Mutations in a minibinder designed against Ajs_2750

The target was the nucleotide-binding protein Ajs_2750 from Acidovorax sp.

Target sequence: MPSFDTVCEANFVEVKNAVENTAKEIGTRFDFKGTSAAVELKDKEITLYGDADFQLQQVEDILRNKLTKRNVDVRFLDAQKPQKIGGDKLKQVVKVKNGIDSEQAKKIQRLIKDSKLKLQAAIQEDKVRVTGAKRDDLQAAMALIRKDIADLPLTFDNFRD

Starting minibinder sequence: SDEEKLREIRELAGEIREALKRLGDSPNKRVIEQQLRNAAQAPDFSPEELEFALKQLRPTLRFVQ

Predicted complex (target, then binder):
């Protein structure tokens, strides 16, 4: 029976490369000299450092530009609230979304059920598989998922007949 | 010319300094002041690089408290 997988898969090789390029730009710009501006990637989490909210935004803007140049969707980024770390310095954790969590997976299932299309949506760990007899219904489901789940960078793969 | 460009850069830096005086003390203000000082102390940077950096500071002054 025809099917596809709905996935949210971050490319951590490219994320690492973008973080490294961000760190290089910070290290060479004269305007950041003498500040705590920095970026790092550890355990698939990005951390931004700065002396104020304005500078955290500067670092994030550089990171977003480097990610975009490497075709990494910036919707993968989930920036947390900045935290003070002493000496009037800030850090900000930026989580990288990867996989579809149970809340979003159930939202996709409900969306397919409410569509009245002859389809089934099965949650498979961090993916959602959509199955149906008609290719036109599968195409409609992909369009609906993209439209209604706009906050996740979803892609579709593993197409089967 | 280079002299005209440098005059424009000094005028832009002056505008930023005057705008900063209207702001109350804040971490954001202090960072912008540091970045402005860094620009003034960058002897090896071209006038184009200095202008680029100063122009990036200008729009953010409207959002700094």
């Amino acid at each position: 029976m025809p099917s596809f997988d709905t996935v949210c898969e971050a490319n951590f090789v490219e994320v690492k490369n973008a973080v490294e390029n961000t760190a290089k730009e910070i290290g060479t710009r004269f305007d950041f000299k003498g500040t705590s501006a920095a970026v790092e990637l550890k355990d698939k989490e990005i951390t931004l450092y700065g002396d104020a909210d304005f500078q955290l935004q500067q670092v994030e803007d550089i990171l977003r530009n480097k990610l975009t140049k490497r075709n990494v969707d910036v919707r993968f980024l989930d920036a947390q609230k900045p935290q003070k770390i002493g000496g009037d310095k800030l850090k900000q954790v930026v989580k990288v979304k990867n996989g579809i969590d149970s809340e979003q997976a159930k939202k996709i299932q409900r969306l397919i059920k409410d569509s009245k299309l002859k389809l089934q949506a099965a949650i498979q760990e961090d993916k959602v598989r959509v199955t149906g007899a008609k290719r036109d219904d599968l195409q409609a489901a992909m369009a609906l998922i993209r439209k209604d789940i706009a906050d996740l960078p979803l892609t579709f793969d593993n197409f089967r007949d | 010319s280079d002299e005209e460009k440098l005059r424009e850069i000094r005028e832009l830096a002056g505008e930023i300094r005057e705008a900063l005086k209207r702001l109350g003390d804040s971490p954001n203000k202090r960072v912008i002041e540091q970045q402005l000082r860094n620009a003034a102390q960058a002897p090896d940077f071209s006038p184009e690089e200095l202008e680029f950096a100063l122009k990036q500071l200008r729009p953010t002054l409207r959002f700094v408290q």

All structures and changes in binding were computational predictions, and none was checked by experiment.

The first variant combined the binder mutations P27V and L57P. P27, at the start of helix 2, rested against target A52, while L57 in helix 3 touched target F54. Predicted binding was greatly reduced, and the starting design remained the current lead. The variant could not be placed reliably on the target. Proline is usually tolerated at the start of a helix but disrupts backbone hydrogen bonding farther in, so L57P may have distorted helix 3, although the pair did not separate the two effects.

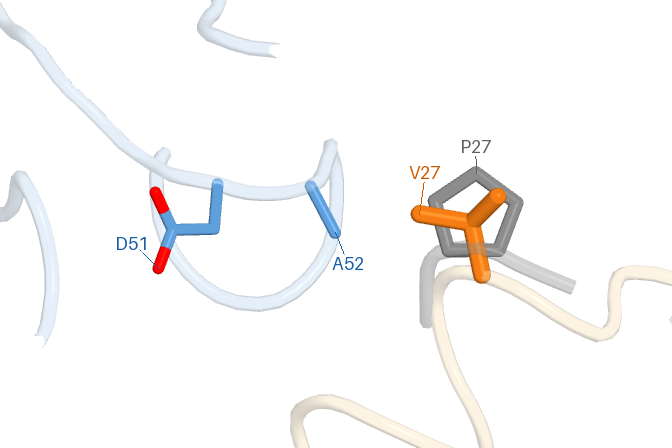
Binder mutation P27V, with the old side chain in gray, the new one in orange, and target D51 and A52 in blue. These views use one predicted model apiece and draw its polar contacts as dashes; some don't hold up in repeat predictions, and the text doesn't count them.

V31R replaced a helix 2 valine that nestled among target D51, A52, F54 and Q55. The modelled interface deteriorated sharply. No dependable binding geometry emerged. Although arginine might in principle pair with target D51, its long, charged side chain probably could not fit the space occupied by a compact valine.

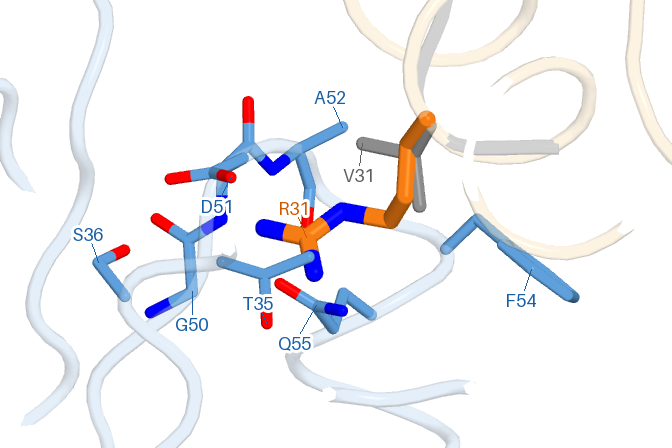
V31R overlaid on the earlier pose, with target residues including D51, A52, F54 and Q55.

S26G altered the loop just before helix 2, where the serine had no persistent contact with the target. Predicted binding was essentially unchanged, and the mutation was not kept. Glycine formed no lasting contact either. Elsewhere, binder Q35 and Q56 gained packing against target F32 and R29, respectively, while binder N38 and L50 lost theirs against target F30. These shifts may have offset one another.

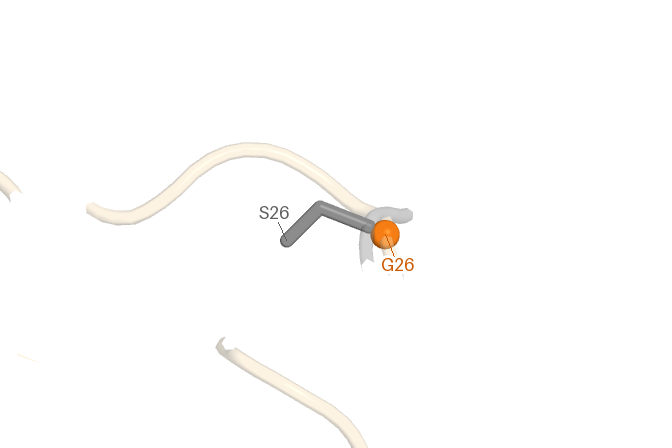
S26G, with no target residue near enough to be drawn.

N28W changed a helix 2 asparagine that hydrogen-bonded to the backbone of target D53 and F54 and also lay against F54. The variant underperformed the current lead by a wide margin in silico. Its placement on the target was uncertain. Tryptophan offers more nonpolar surface, but it probably could not reproduce the backbone bonding of a small amide.

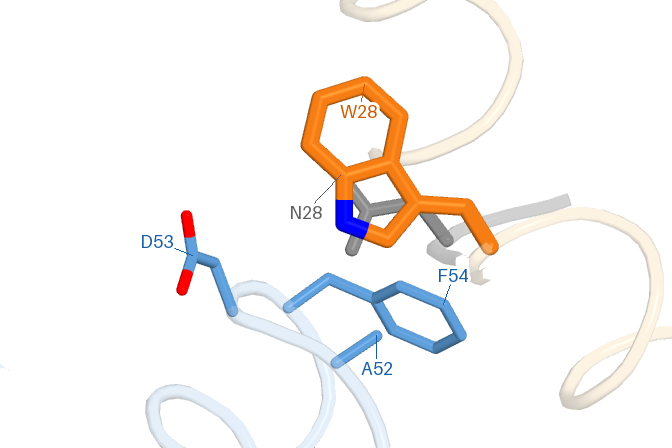
N28W beside target A52, D53 and F54.

N28Y was then paired with T60M, changing both that asparagine and a helix 3 threonine that touched target F54. The predicted effect was strongly negative. No well-defined complex was obtained. Loss of the asparagine's hydrogen bonds was a plausible cause, though crowding by the longer methionine could not be excluded.

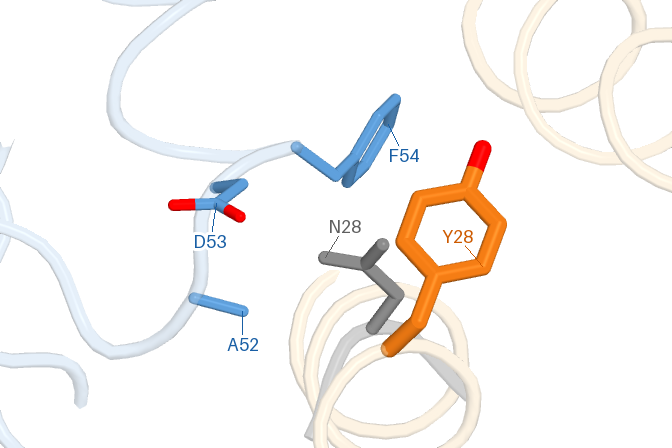
N28Y superimposed on the earlier pose, with target A52, D53 and F54.

N28K put lysine in place of the same asparagine, next to the backbone of target D53 and F54. Predicted binding fell steeply, and the binder found no convincing orientation. Any attraction to the acidic target D53 apparently failed to make up for the short, precisely placed amide.

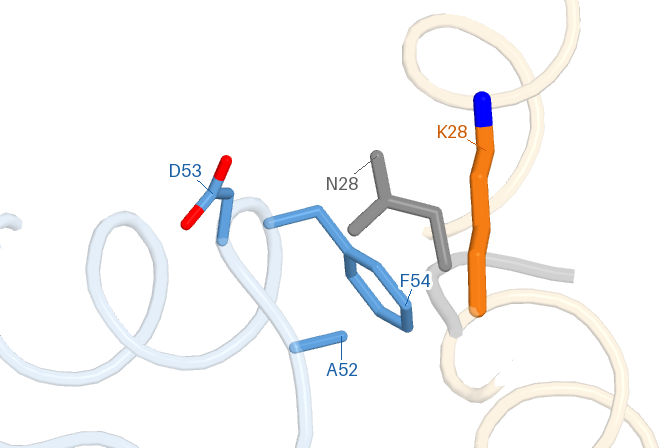
N28K near target A52, D53 and F54.

P27V was tested alone, replacing the proline that lay against target A52. The variant underperformed in silico and was set aside. Valine still touched A52, binder R30 formed a salt bridge with target D88, and binder F63 met target F54. However, binder V31 lost contact with target F54, binder A42 left target F30, and binder N38 lost its hydrogen bond to the backbone of target D31. Proline may therefore have helped to position helix 2. The loss was smaller than with P27V and L57P together, suggesting that L57P had done additional harm.

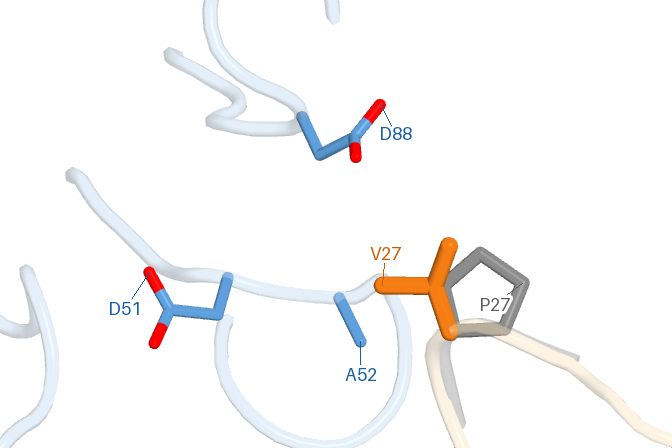
P27V with target D51, A52 and D88.

V31E and T60G changed the valine seated among target D51, A52, F54 and Q55 and the threonine adjoining target F54. The modelled interface deteriorated severely, leaving no trustworthy contacts to examine. Glutamate may have been repelled by target D51, while glycine would remove a packing side chain and could loosen helix 3. Either or both could have been responsible.

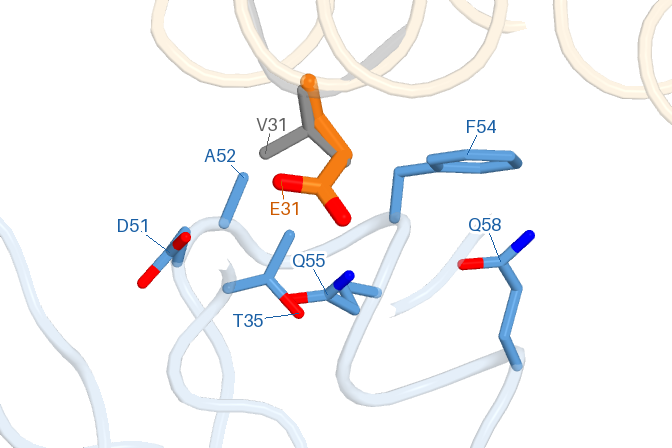
V31E overlaid on the earlier pose, with target residues including D51, A52, F54 and Q55.

N28I exchanged the asparagine bonded to the backbone of target D53 and F54 for a branched, nonpolar residue of broadly similar size. The predicted effect was again strongly negative, with no reliable bound arrangement. Because isoleucine is far smaller than tryptophan, this result pointed to lost hydrogen bonding, beyond bulk alone, as the likely problem shared by the mutations at this position.

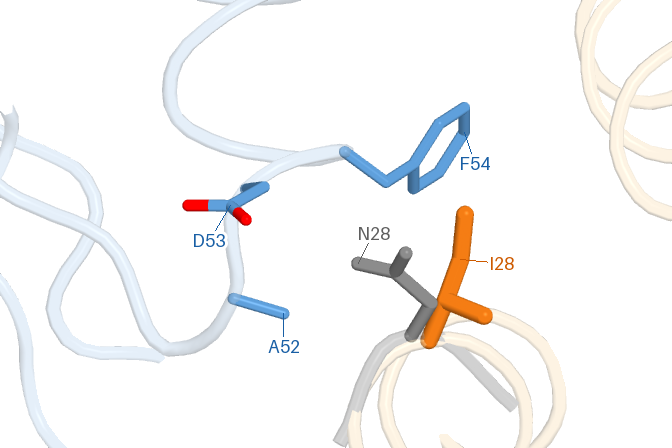
N28I superimposed on the earlier pose, with target A52, D53 and F54.

V31E was next combined with L57V. Both original residues touched target F54, and the valine also met target D51, A52 and Q55. Predicted binding was much reduced, and the geometry of the complex was unresolved. A charge at position 31 was again a reasonable suspect, consistent with V31R. However, valine at position 57 is shorter and less favorable in a helix than leucine, so it may have contributed.

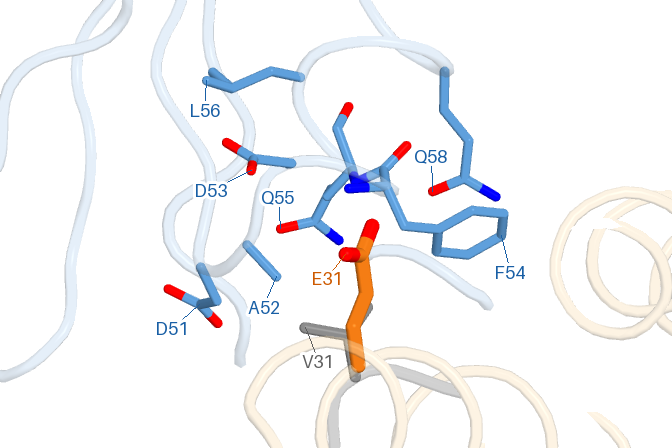
V31E placed on the earlier pose, with target residues including D51, D53, F54 and Q55.

Another variant joined N28Y with Q34E, both in helix 2. Whereas N28 bonded to the target backbone, Q34 only grazed target K33 and T35. This variant fell far short of the current lead in silico and had no settled position on the target. The single mutations at position 28 suggested that tyrosine could account for the loss, but the effect of Q34E remained unknown.

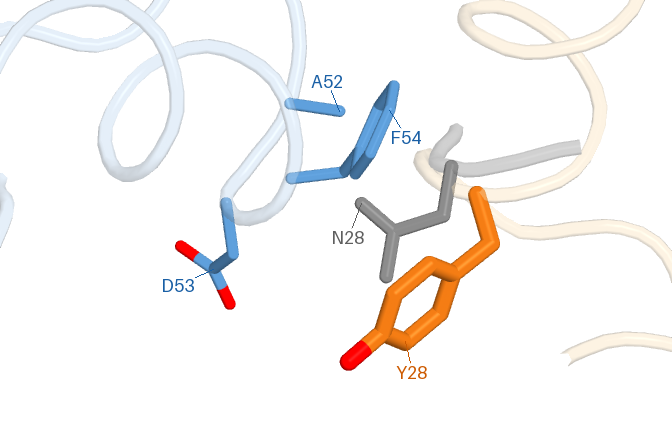
N28Y overlaid on the earlier pose, beside target A52, D53 and F54.

N38E and E49N were introduced together. N38 in helix 2 hydrogen-bonded to the backbone of target F30, D31 and K33 and leaned against F30, which E49 in helix 3 merely brushed. The modelled interface deteriorated greatly, so the starting design was still the current lead. No credible binding mode was found. Unlike asparagine, a charged glutamate side chain cannot donate hydrogen bonds to backbone carbonyls, which made N38E the likelier cause, although it was not tested alone.

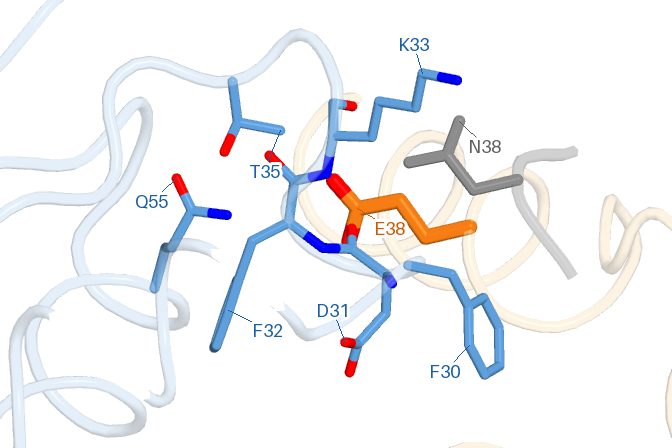
N38E superimposed on the earlier pose, with target residues including F30, D31, F32 and K33.

E49W placed tryptophan at the helix 3 position where glutamate had only skimmed target F30. Predicted binding improved, and this variant became the current lead. W49 lay against target D31, and binder Q35, P43 and F52 gained contacts with target F32, F30 and R29, respectively. Binder N38, A39 and F45 no longer packed against target F30. The gain could have reflected the rearranged packing, the removal of a negative charge near target D31, or both.

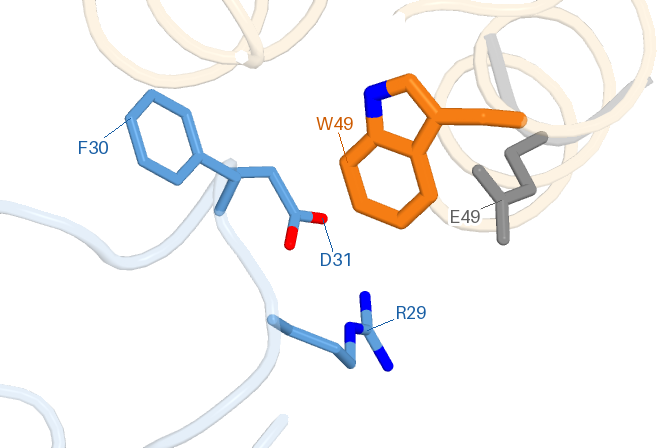
E49W with target R29, F30 and D31.

On the E49W background, Q41G was combined with F52Y. Q41 in helix 2 had no lasting target contact, and F52 in helix 3 rested on target R29. The predicted effect was negative, and neither mutation was retained. Y52 instead lay against target Q58 and D61, hydrogen-bonding to the Q58 backbone and to D61. Meanwhile, binder V31 and L57 lost contact with target F54, and binder Q35 with target F32. The new hydroxyl may have favored a shifted arrangement at the expense of existing packing, or glycine may have weakened helix 2.

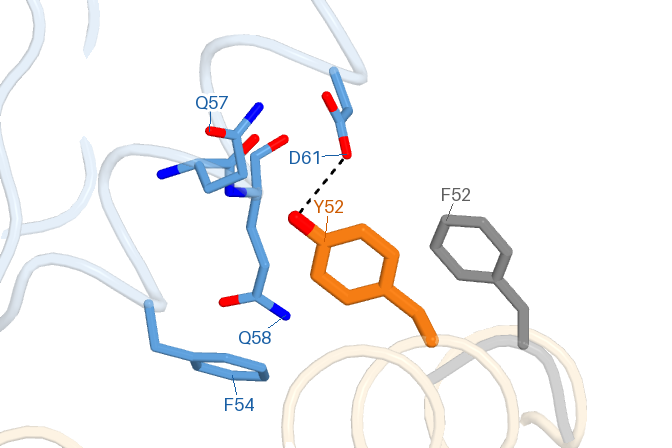
F52Y, with the old binder overlaid on the new pose, near target F54, Q57, Q58 and D61.

Q41E and F63H changed the same glutamine, which lacked a steady partner, and a helix 3 phenylalanine in marginal contact with target F54. The variant underperformed the current lead in silico. Neither new residue engaged the target consistently, and binder Q35 lost its packing against target F32. These small contact changes did not clearly explain the result.

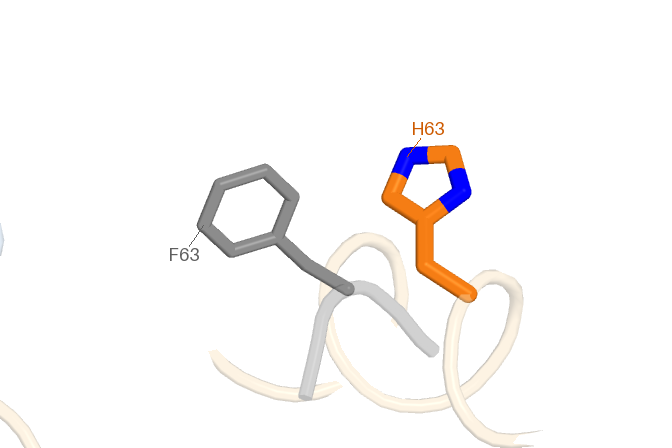
F63H, with the old binder overlaid on the new pose and no target residue near enough to be drawn.

P43L and W49N replaced the proline between helices 2 and 3, which touched target F30, and the tryptophan lying against target D31. The variant outperformed the current lead in silico, and both mutations were carried forward. L43 had no persistent target contact, and N49 only grazed target F30. Elsewhere, binder P27 and A39 gained packing against target A52 and F30, respectively, and binder R30 formed a salt bridge with target D88. Contacts from binder V31 and L57 to target F54, and from binder Q35 to target F32, were lost.

The benefit was probably indirect, perhaps through a change in loop shape, and could not be assigned to either mutation. Asparagine, like tryptophan, left position 49 uncharged. Its acceptance here also supported N38E as the main liability in the earlier pairing with E49N.

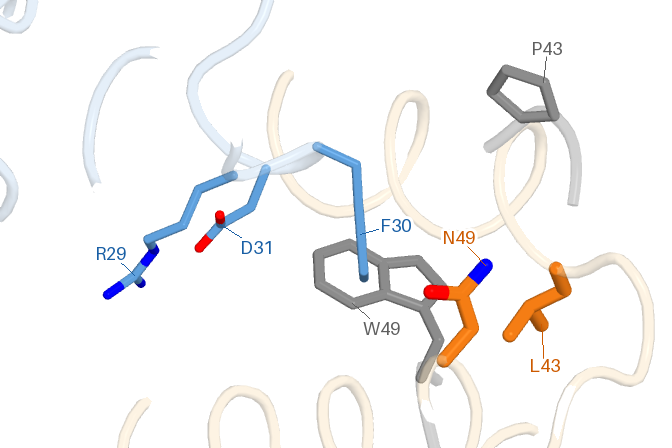
W49N and P43L with target R29, F30 and D31.

F52W enlarged a helix 3 phenylalanine that, in the current lead, lay across target R29, F30 and D31. Predicted binding was reduced, and phenylalanine was kept. W52 retained only the contact with target R29, suggesting that the larger ring could not settle against the same stretch of the target.

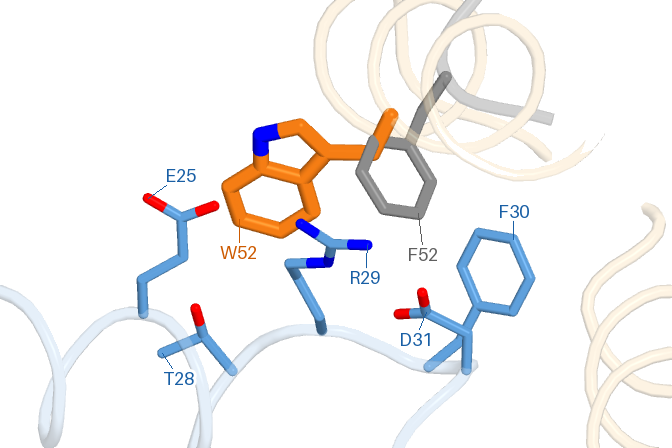
F52W with target E25, T28, R29, F30 and D31.

The best design overall was the variant made by P43L and W49N, which differed from the start by P43L and E49N. Its predicted binding was greatly improved over the starting design, and its interface was modelled with confidence.

Final minibinder sequence: SDEEKLREIRELAGEIREALKRLGDSPNKRVIEQQLRNAAQALDFSPENLEFALKQLRPTLRFVQ

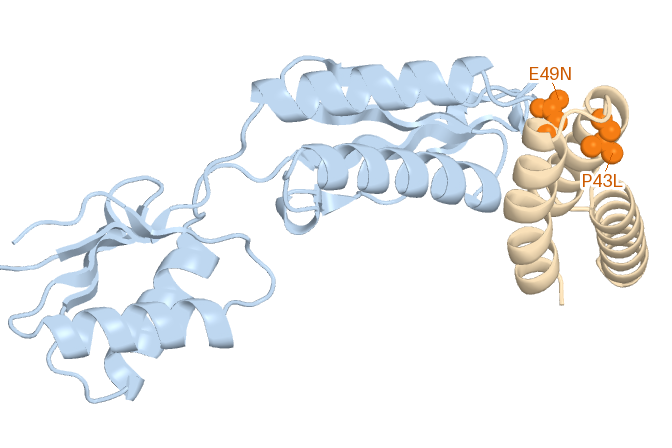
The whole final complex, with the target in pale blue, the binder in pale orange and the side chains that differ from the start as orange spheres.

Taken together, the predictions favored a binder whose helix 2 held two stretches of target backbone through small amides: N28 at target D53 and F54, and N38 at target F30, D31 and K33. The evidence was strongest for N28, where aromatic, basic and aliphatic replacements all sharply reduced predicted binding. Between these anchors, the models favored a compact, uncharged V31 against target D51, A52 and Q55, and they preferred proline to valine at binder position 27. In helix 3, phenylalanine at position 52 suited target R29, F30 and D31, and both improvements had a neutral residue at binder position 49.

The final model also placed binder I32, T60 and F63 against target F54, and the small binder residues A39 and A42 against target F30. Polar links ran from binder Q35, Q56 and R30 to target Q58, R29 and D88, respectively, although none of these supporting positions was mutated alone. The predictions argued against replacing binder N28, putting a charge at position 31 or enlarging F52. Less directly, they disfavored glutamate at binder positions 38 and 49, and new proline or glycine residues within the contacting helices. An added salt bridge or hydrogen bond did not by itself ensure better predicted binding.